The surface that this nanobody (VHH) covered on its target, a bacterial DinB family protein, was a patchwork of helix, strand and loop, with aromatic side chains set among many acidic ones. All structures and binding effects described here were computed, and it would take experiments to confirm them.

Target sequence: DKWSIHQILIHVTDSEILSTHRLRKVLAEEEPLLLSFNQEAWVDHLGYERLDREQHMLLFQMLRASMLPLLENLTSAQLDRVGQYPDGARFTFKELLEYRVQHVRDHLAQIARVKQAFREDKV

Starting nanobody: QVQLQESGGGLVQPGGSLRLSCAASGDKVVFIERGWYRQSPGKQRELVATIGMDGDTNHVYSVKGRFTISRENAKNAWYLQMNSLKPEDTGVYYCHARALNGDESWGQGTQVTVSS

This is the structural model for those sequences.
């Protein structure tokens, strides 16, 4: 019912792949269509337990590093560029970037809760 | 201020279906997470399902395969389709939203009763 720390780390990397794609599309294309994903399906059907945690952590780092030059000296016009999801939801580049930061923070908090639960069970 | 209003609750037989709706009104806000929670008699409120800003969904194990969260951004609404309802699904269902600015909003709740 609850994701393991391993699953959370793989998921965060998969989410970063999609976020990198979305952010680049919004900077490069006019009002592009953005991809949604069913994160439960990815966790359940991609064999997360067999995936290499260290490889995915390195991929996450490299995805983040690849975005840094694109984030340098963003203009107000670039921050206001918009992408659209199939259900008609529209978000600016700024909002998508802020959400990406919050998404990682939420999963770090989730990992902390899993670690706390493990410590309490050992008592 | 953002106000959330649920609708679609009611009495249904085991095996039946209901569709809950949550409509948001008030200030224009970017929601990073929309969800449904429920509170069964004598229990604490528990998460049922969420849908994120990028369209990703999460459902708790007890409802996977039976309940589906979705959203309709043009109506500023999200939904919970509840199929194959069981007596243990009985409770008050609350919609919930978390905004990018950190604010949280809750609906007032709608009763779902699964009984023969």

Numbering runs sequentially along each chain and follows no antibody scheme. At the start, binder V30, I32 and M53 covered a patch formed by target F91, E95, L96 and Y99, while binder D54 formed a salt bridge with target R22. The rest of CDR2 ran past target F37, Q39 and E40, and CDR3 met the helix bearing target E95, E98 and D106. This nanobody served as the first lead.

Introduced into the starting design, G52A and L100F produced a predicted loss in binding. Binder G52 had only grazed target Y99, while L100 had rested against target E95 and E98. Both replacements added bulk, so crowding was a possible cause, but the variant could not be placed reliably on the target and neither mutation could be singled out.

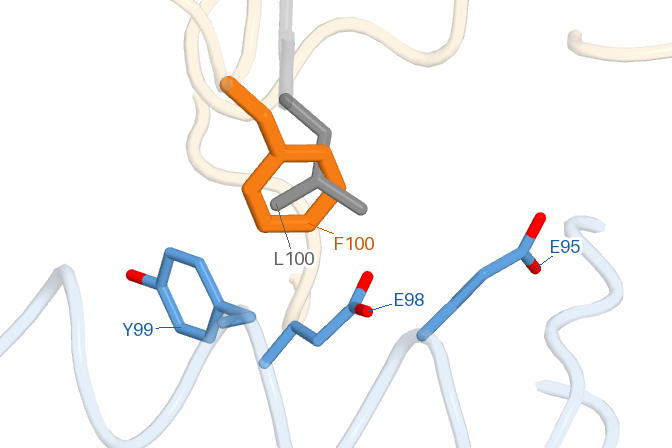
L100F beside target E95, E98 and Y99, with the old side chain in gray, the new one in orange and target residues in blue. These views use one predicted model apiece and draw its polar contacts as dashes; a bond that most other predictions lack is treated as absent in the text.

The H59V, L100D variant was expected to bind far more weakly than the current lead. Binder H59 had hydrogen-bonded to target E40 through both backbone and side chain, and valine has no polar side chain to offer. Aspartate at position 100 presumably brought negative charge close to target E95 and E98, though no dependable complex emerged to confirm either explanation.

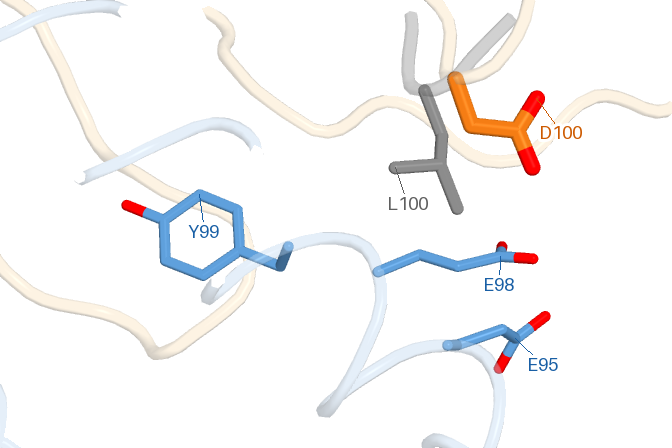
L100D with target E95, E98 and Y99.

The G55S, N58Y form of the binder gripped the target about as tightly as the lead in the prediction. Serine at position 55 only brushed target S36 and F37, as glycine had, and Y58 sat more loosely against target E40 than asparagine. Binder T57 gained hydrogen bonds to target Q39 and E40, while D54 lost its backbone bond to target S36. These shifts may have cancelled, and neither mutation was kept.

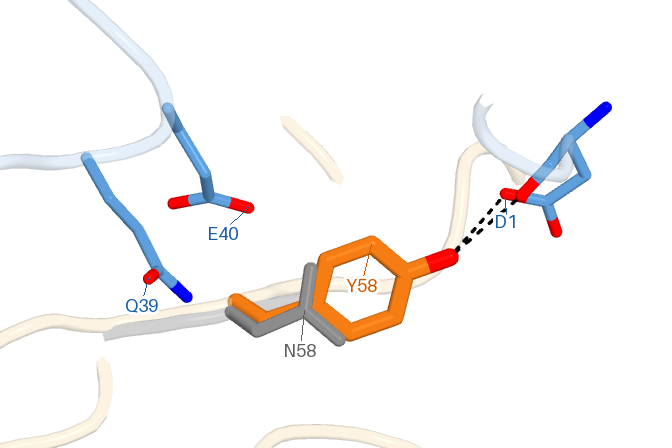
N58Y near target D1, Q39 and E40.

D54S and L100D were predicted to leave the binder holding the target far less tightly. Besides pairing with target R22, binder D54 had nestled against target Y85 and Y99. Serine would fill less of that site and carry no charge, while D100 again faced an acidic stretch. With no trustworthy bound structure, their shares in the loss remained unknown.

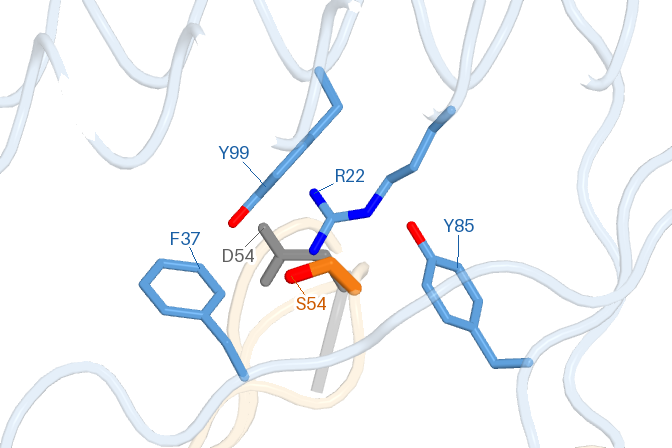
D54S among target R22, F37, Y85 and Y99.

Introduced into CDR3, N101R and D103P produced a computed gain in binding. Neither original residue had made lasting contact with the target. R101 now formed a salt bridge with target E98, apparently worth the cost of lying near the positive target K94. P103 stayed off the interface, though proline may have stiffened the loop. Both mutations were carried forward in the new lead.

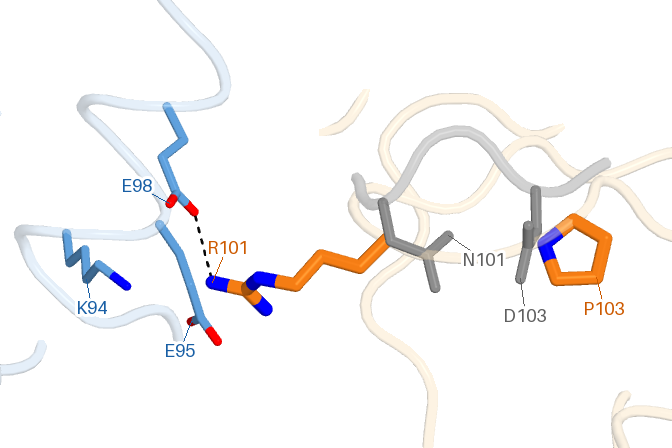
N101R and D103P with target K94, E95 and E98.

The M53L, R101G variant was predicted to bind more weakly than the current lead. In CDR2, the flexible M53 had reached target F91, E95, L96 and Y99, whereas the branched leucine retained only F91 and Y99. Glycine at position 101 removed the salt bridge to target E98. Either loss could have accounted for the result.

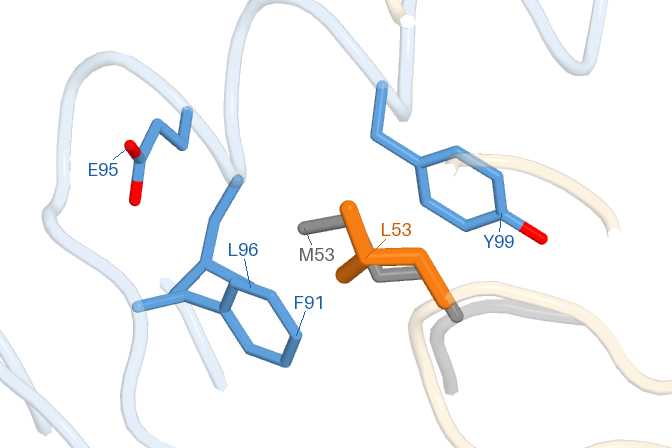
M53L against target F91, E95, L96 and Y99.

As modelled, the G55N, D56F form gripped the target far less tightly. Locally, CDR2 gained contacts: N55 hydrogen-bonded to target S36, and F56 added target H103 to the F37 and Q39 that aspartate had touched. Binder D54, however, stopped packing against target R22. The larger side chains may have strained this turn, but the contacts did not explain so large a drop.

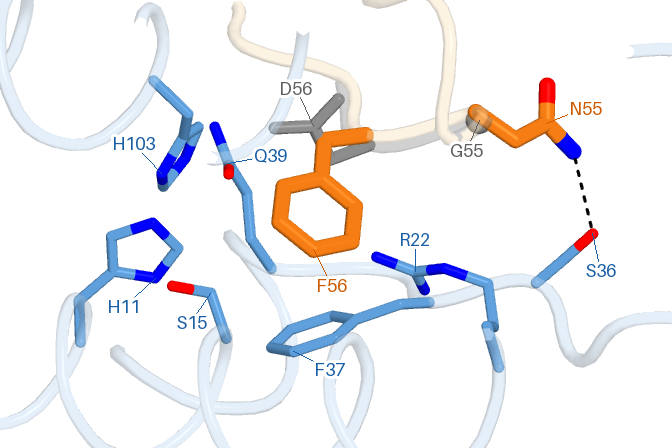
G55N and D56F amid target R22, S36, F37, Q39 and H103.

By the computed estimate, T57M and R98N left the binder attached less tightly. In the current lead, T57 of CDR2 hydrogen-bonded to target E40, and R98 of CDR3 formed a salt bridge with target D106. Methionine merely skimmed target F37 through E40, and N98 found no stable partner, so both mutations gave up polar links to acidic side chains.

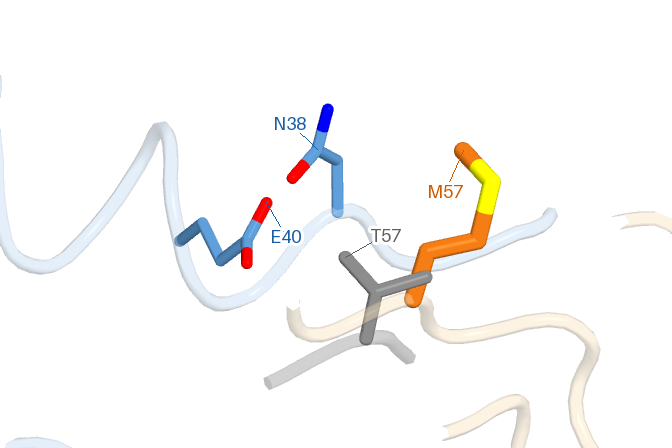
T57M beside target N38 and E40.

Introduced into the current lead, D54I and N58W produced essentially no net change in predicted binding. I54 lost the salt bridge but still lay against target R22, Y85 and Y99, and also reached target F37. W58 settled on target E40, which asparagine had only grazed. Added packing may have offset the lost charge pair, suggesting that the bridge was replaceable. The lead stayed as it was.

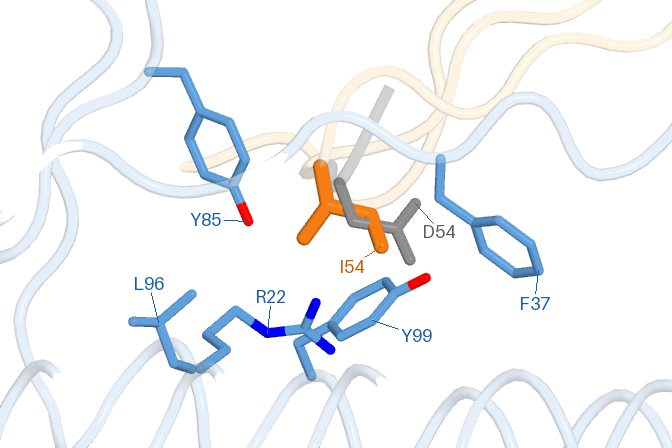
D54I among target R22, F37, Y85, L96 and Y99.

The I32F, G55A variant was expected to bind more strongly than the current lead. In CDR1, I32 had touched only target Y99, whereas the phenylalanine ring also spread over target Q102, H103 and D106. A55 lightly met target D87, where glycine had brushed F37. Binder D56 gained a hydrogen bond to the target Q39 backbone and L100 reached target Y99, although binder D54 and R71 lost packing on target R22 and D87, respectively. Broader coverage of the helix was the likeliest benefit, but the mutations were not separated, and both joined the lead.

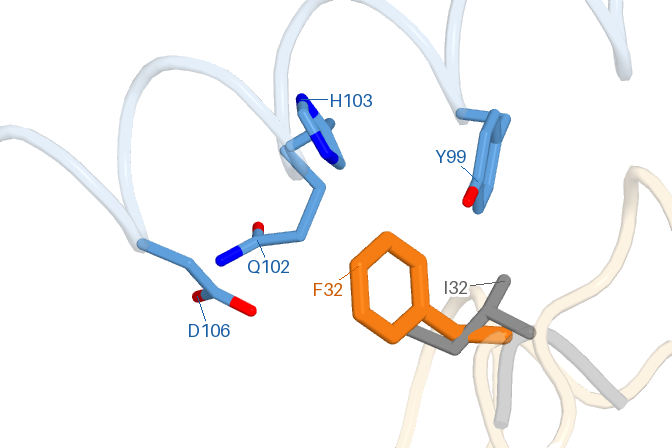
I32F with target Y99, Q102, H103 and D106.

The L100I, R101K form had a looser predicted grip on the target. Although both swaps were conservative, I100 touched only target E98, where leucine had also covered E95 and Y99, and K101 did not sustain arginine's salt bridge to E98. Binder D54 regained its packing on target R22, evidently without making up the difference. Shape and reach seemed to matter in CDR3, beyond hydrophobicity and charge.

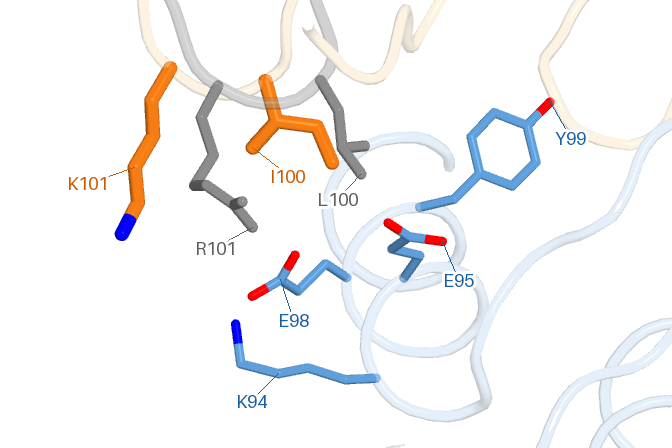
L100I and R101K near target K94, E95, E98 and Y99.

N58H and L100R were computed to leave the binder less tightly bound. H58, like asparagine, hardly engaged target Q39 and E40. R100 formed a salt bridge with target E98, but binder R101 lost its own, and leucine's contacts with target E95 and Y99 disappeared. Binder F32 also shifted from target H103 and D106 toward E98. The extra arginine appeared simply to take over its neighbour's partner at the expense of packing.

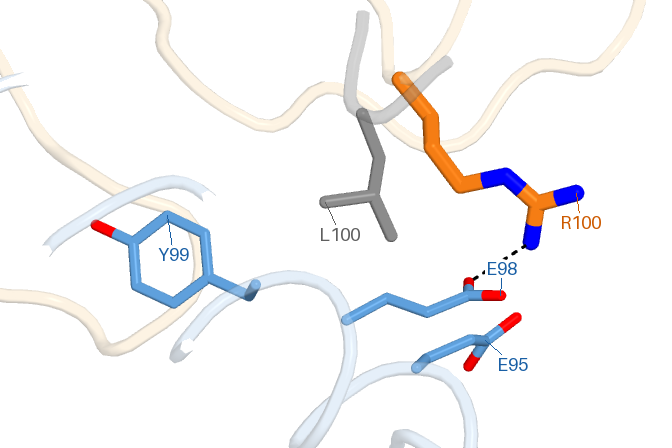
L100R with target E95, E98 and Y99.

Added to the current lead, F31Y and D56S produced a predicted gain in binding. Position 31 in CDR1 had no persistent target contact with either ring. S56 stayed against target F37 and Q39 but lacked aspartate's hydrogen bond to the Q39 backbone. Meanwhile, binder D54 packed on target R22 again and T57 recovered its bond to target E40. A smaller, neutral residue may have let CDR2 settle near that glutamate, though an indirect effect of Y31 remained possible. Both mutations were retained.

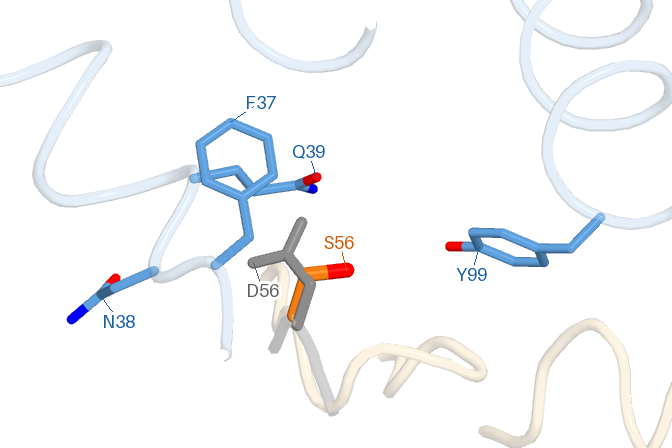
D56S beside target F37, N38, Q39 and Y99.

The G52E, A99P variant was expected to bind on par with the current lead. E52 packed against and hydrogen-bonded to target Y99, which glycine had scarcely reached, while binder position 99 remained out of contact. Binder M53 picked up target E95 and S56 bonded to target F37 and Q39, but T57 lost its bond to target E40. The cost of partly burying a glutamate may have absorbed the gains, and the design was not adopted.

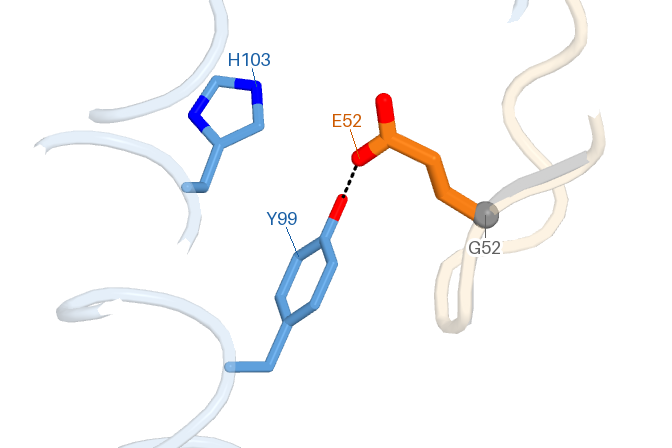
G52E next to target Y99 and H103.

The D54W, L100R form gripped the target far less tightly in the calculation, which gave no reliable bound arrangement. Tryptophan was plausibly too large for the space that D54 occupied among target R22, Y85 and Y99. R100 had already appeared in a design that lost CDR3 packing, so both mutations may have contributed.

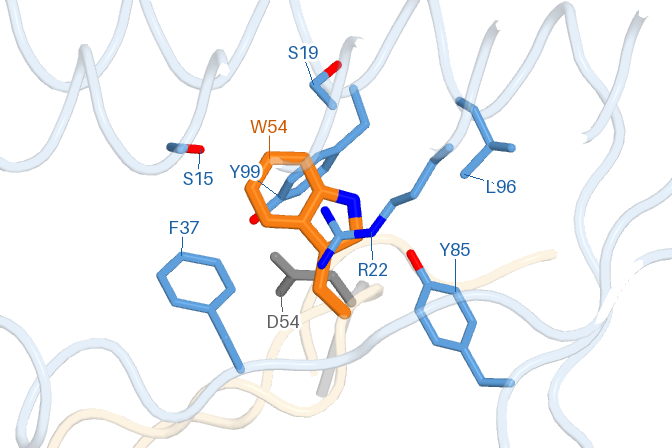
D54W amid target R22, F37, Y85, L96 and Y99.

F32Y and D54E left the binder with a far weaker predicted hold on the target. Tyrosine added a hydroxyl to a ring already lying against target Y99, Q102, H103 and D106. Glutamate lengthened a side chain that paired with target R22 and, in this lead, hydrogen-bonded to target Y99. Either could have upset a close fit, but the modelled complex was too uncertain to show which.

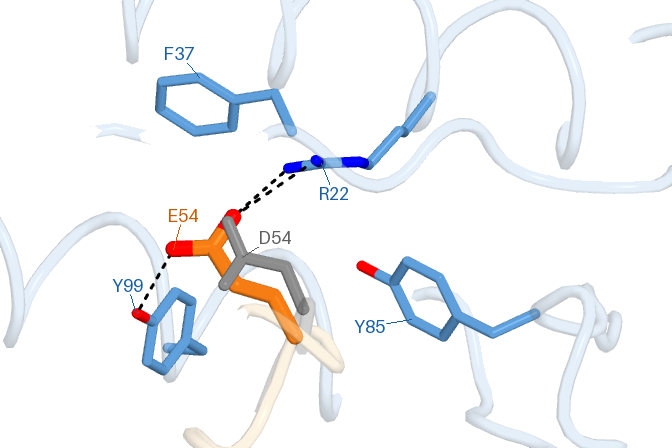
D54E with target R22, F37, Y85 and Y99.

Introduced into the current lead, D54E and S56G produced a large loss in computed binding. E54 preserved the packing and the salt bridge to target R22 but lost the hydrogen bond to target Y99. G56 gave up serine's packing on target F37 and Q39. Further along, binder T57 and Y61 lost hydrogen bonds to target E40 and D1, respectively, suggesting that the whole segment had shifted.

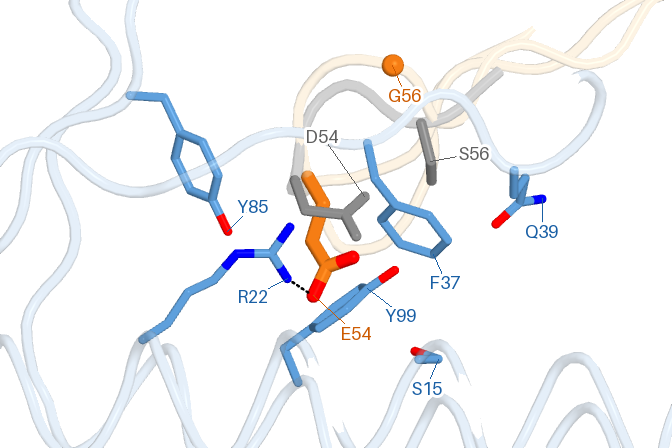
D54E and S56G near target R22, F37, Q39, Y85 and Y99.

The D54Y, R101S variant was predicted to bind far more weakly than the current lead. It removed the charges that had paired with target R22 and E98, and put another bulky ring at position 54. Crowding and lost attraction were reasonable suspects, although no credible placement on the target was found.

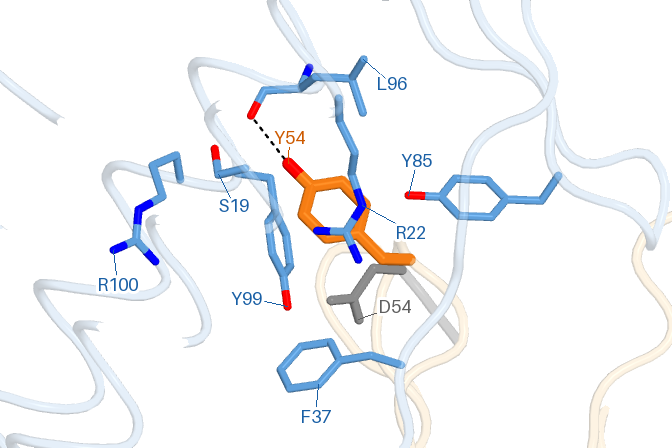
D54Y among target R22, F37, Y85, L96 and Y99.

The best design overall carried F31Y, I32F, G55A, D56S, N101R and D103P. It was predicted to bind far better than the starting nanobody, and its interface was modelled with confidence.

Final nanobody: QVQLQESGGGLVQPGGSLRLSCAASGDKVVYFERGWYRQSPGKQRELVATIGMDASTNHVYSVKGRFTISRENAKNAWYLQMNSLKPEDTGVYYCHARALRGPESWGQGTQVTVSS

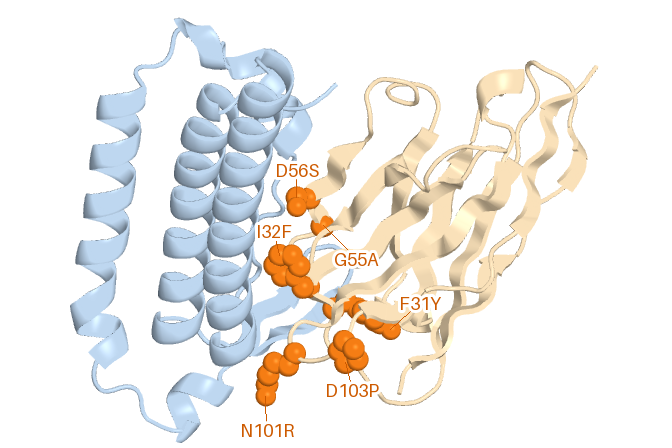
The final complex, with the target in pale blue, the binder in pale orange and the side chains that differ from the start as orange spheres.

The predictions favored a binder that surrounded target Y99 and its neighbours with well-fitted nonpolar side chains: phenylalanine at 32, methionine at 53 and leucine at 100, with V30 on target F91 and E95. Around that core, they favored positive partners for the target's acids, with binder R98 on D106, R101 on E98, and the unvaried framework residues K64 and R71 on D44 and D87. In CDR2, the preferred arrangement had small residues at 55 and 56, T57 and H59 hydrogen-bonded to target E40, and a compact aspartate at 54, where isoleucine was also tolerated alongside N58W.

The predictions disfavored designs with serine, glutamate or a large aromatic at binder position 54, added bulk at 55 and 56 together, any tested replacement of L100, or the loss of arginine at 98 or 101. Because mutations always came in pairs, these preferences remained inferences about individual positions, best supported at 54, 100 and 101, where several substitutions were tried.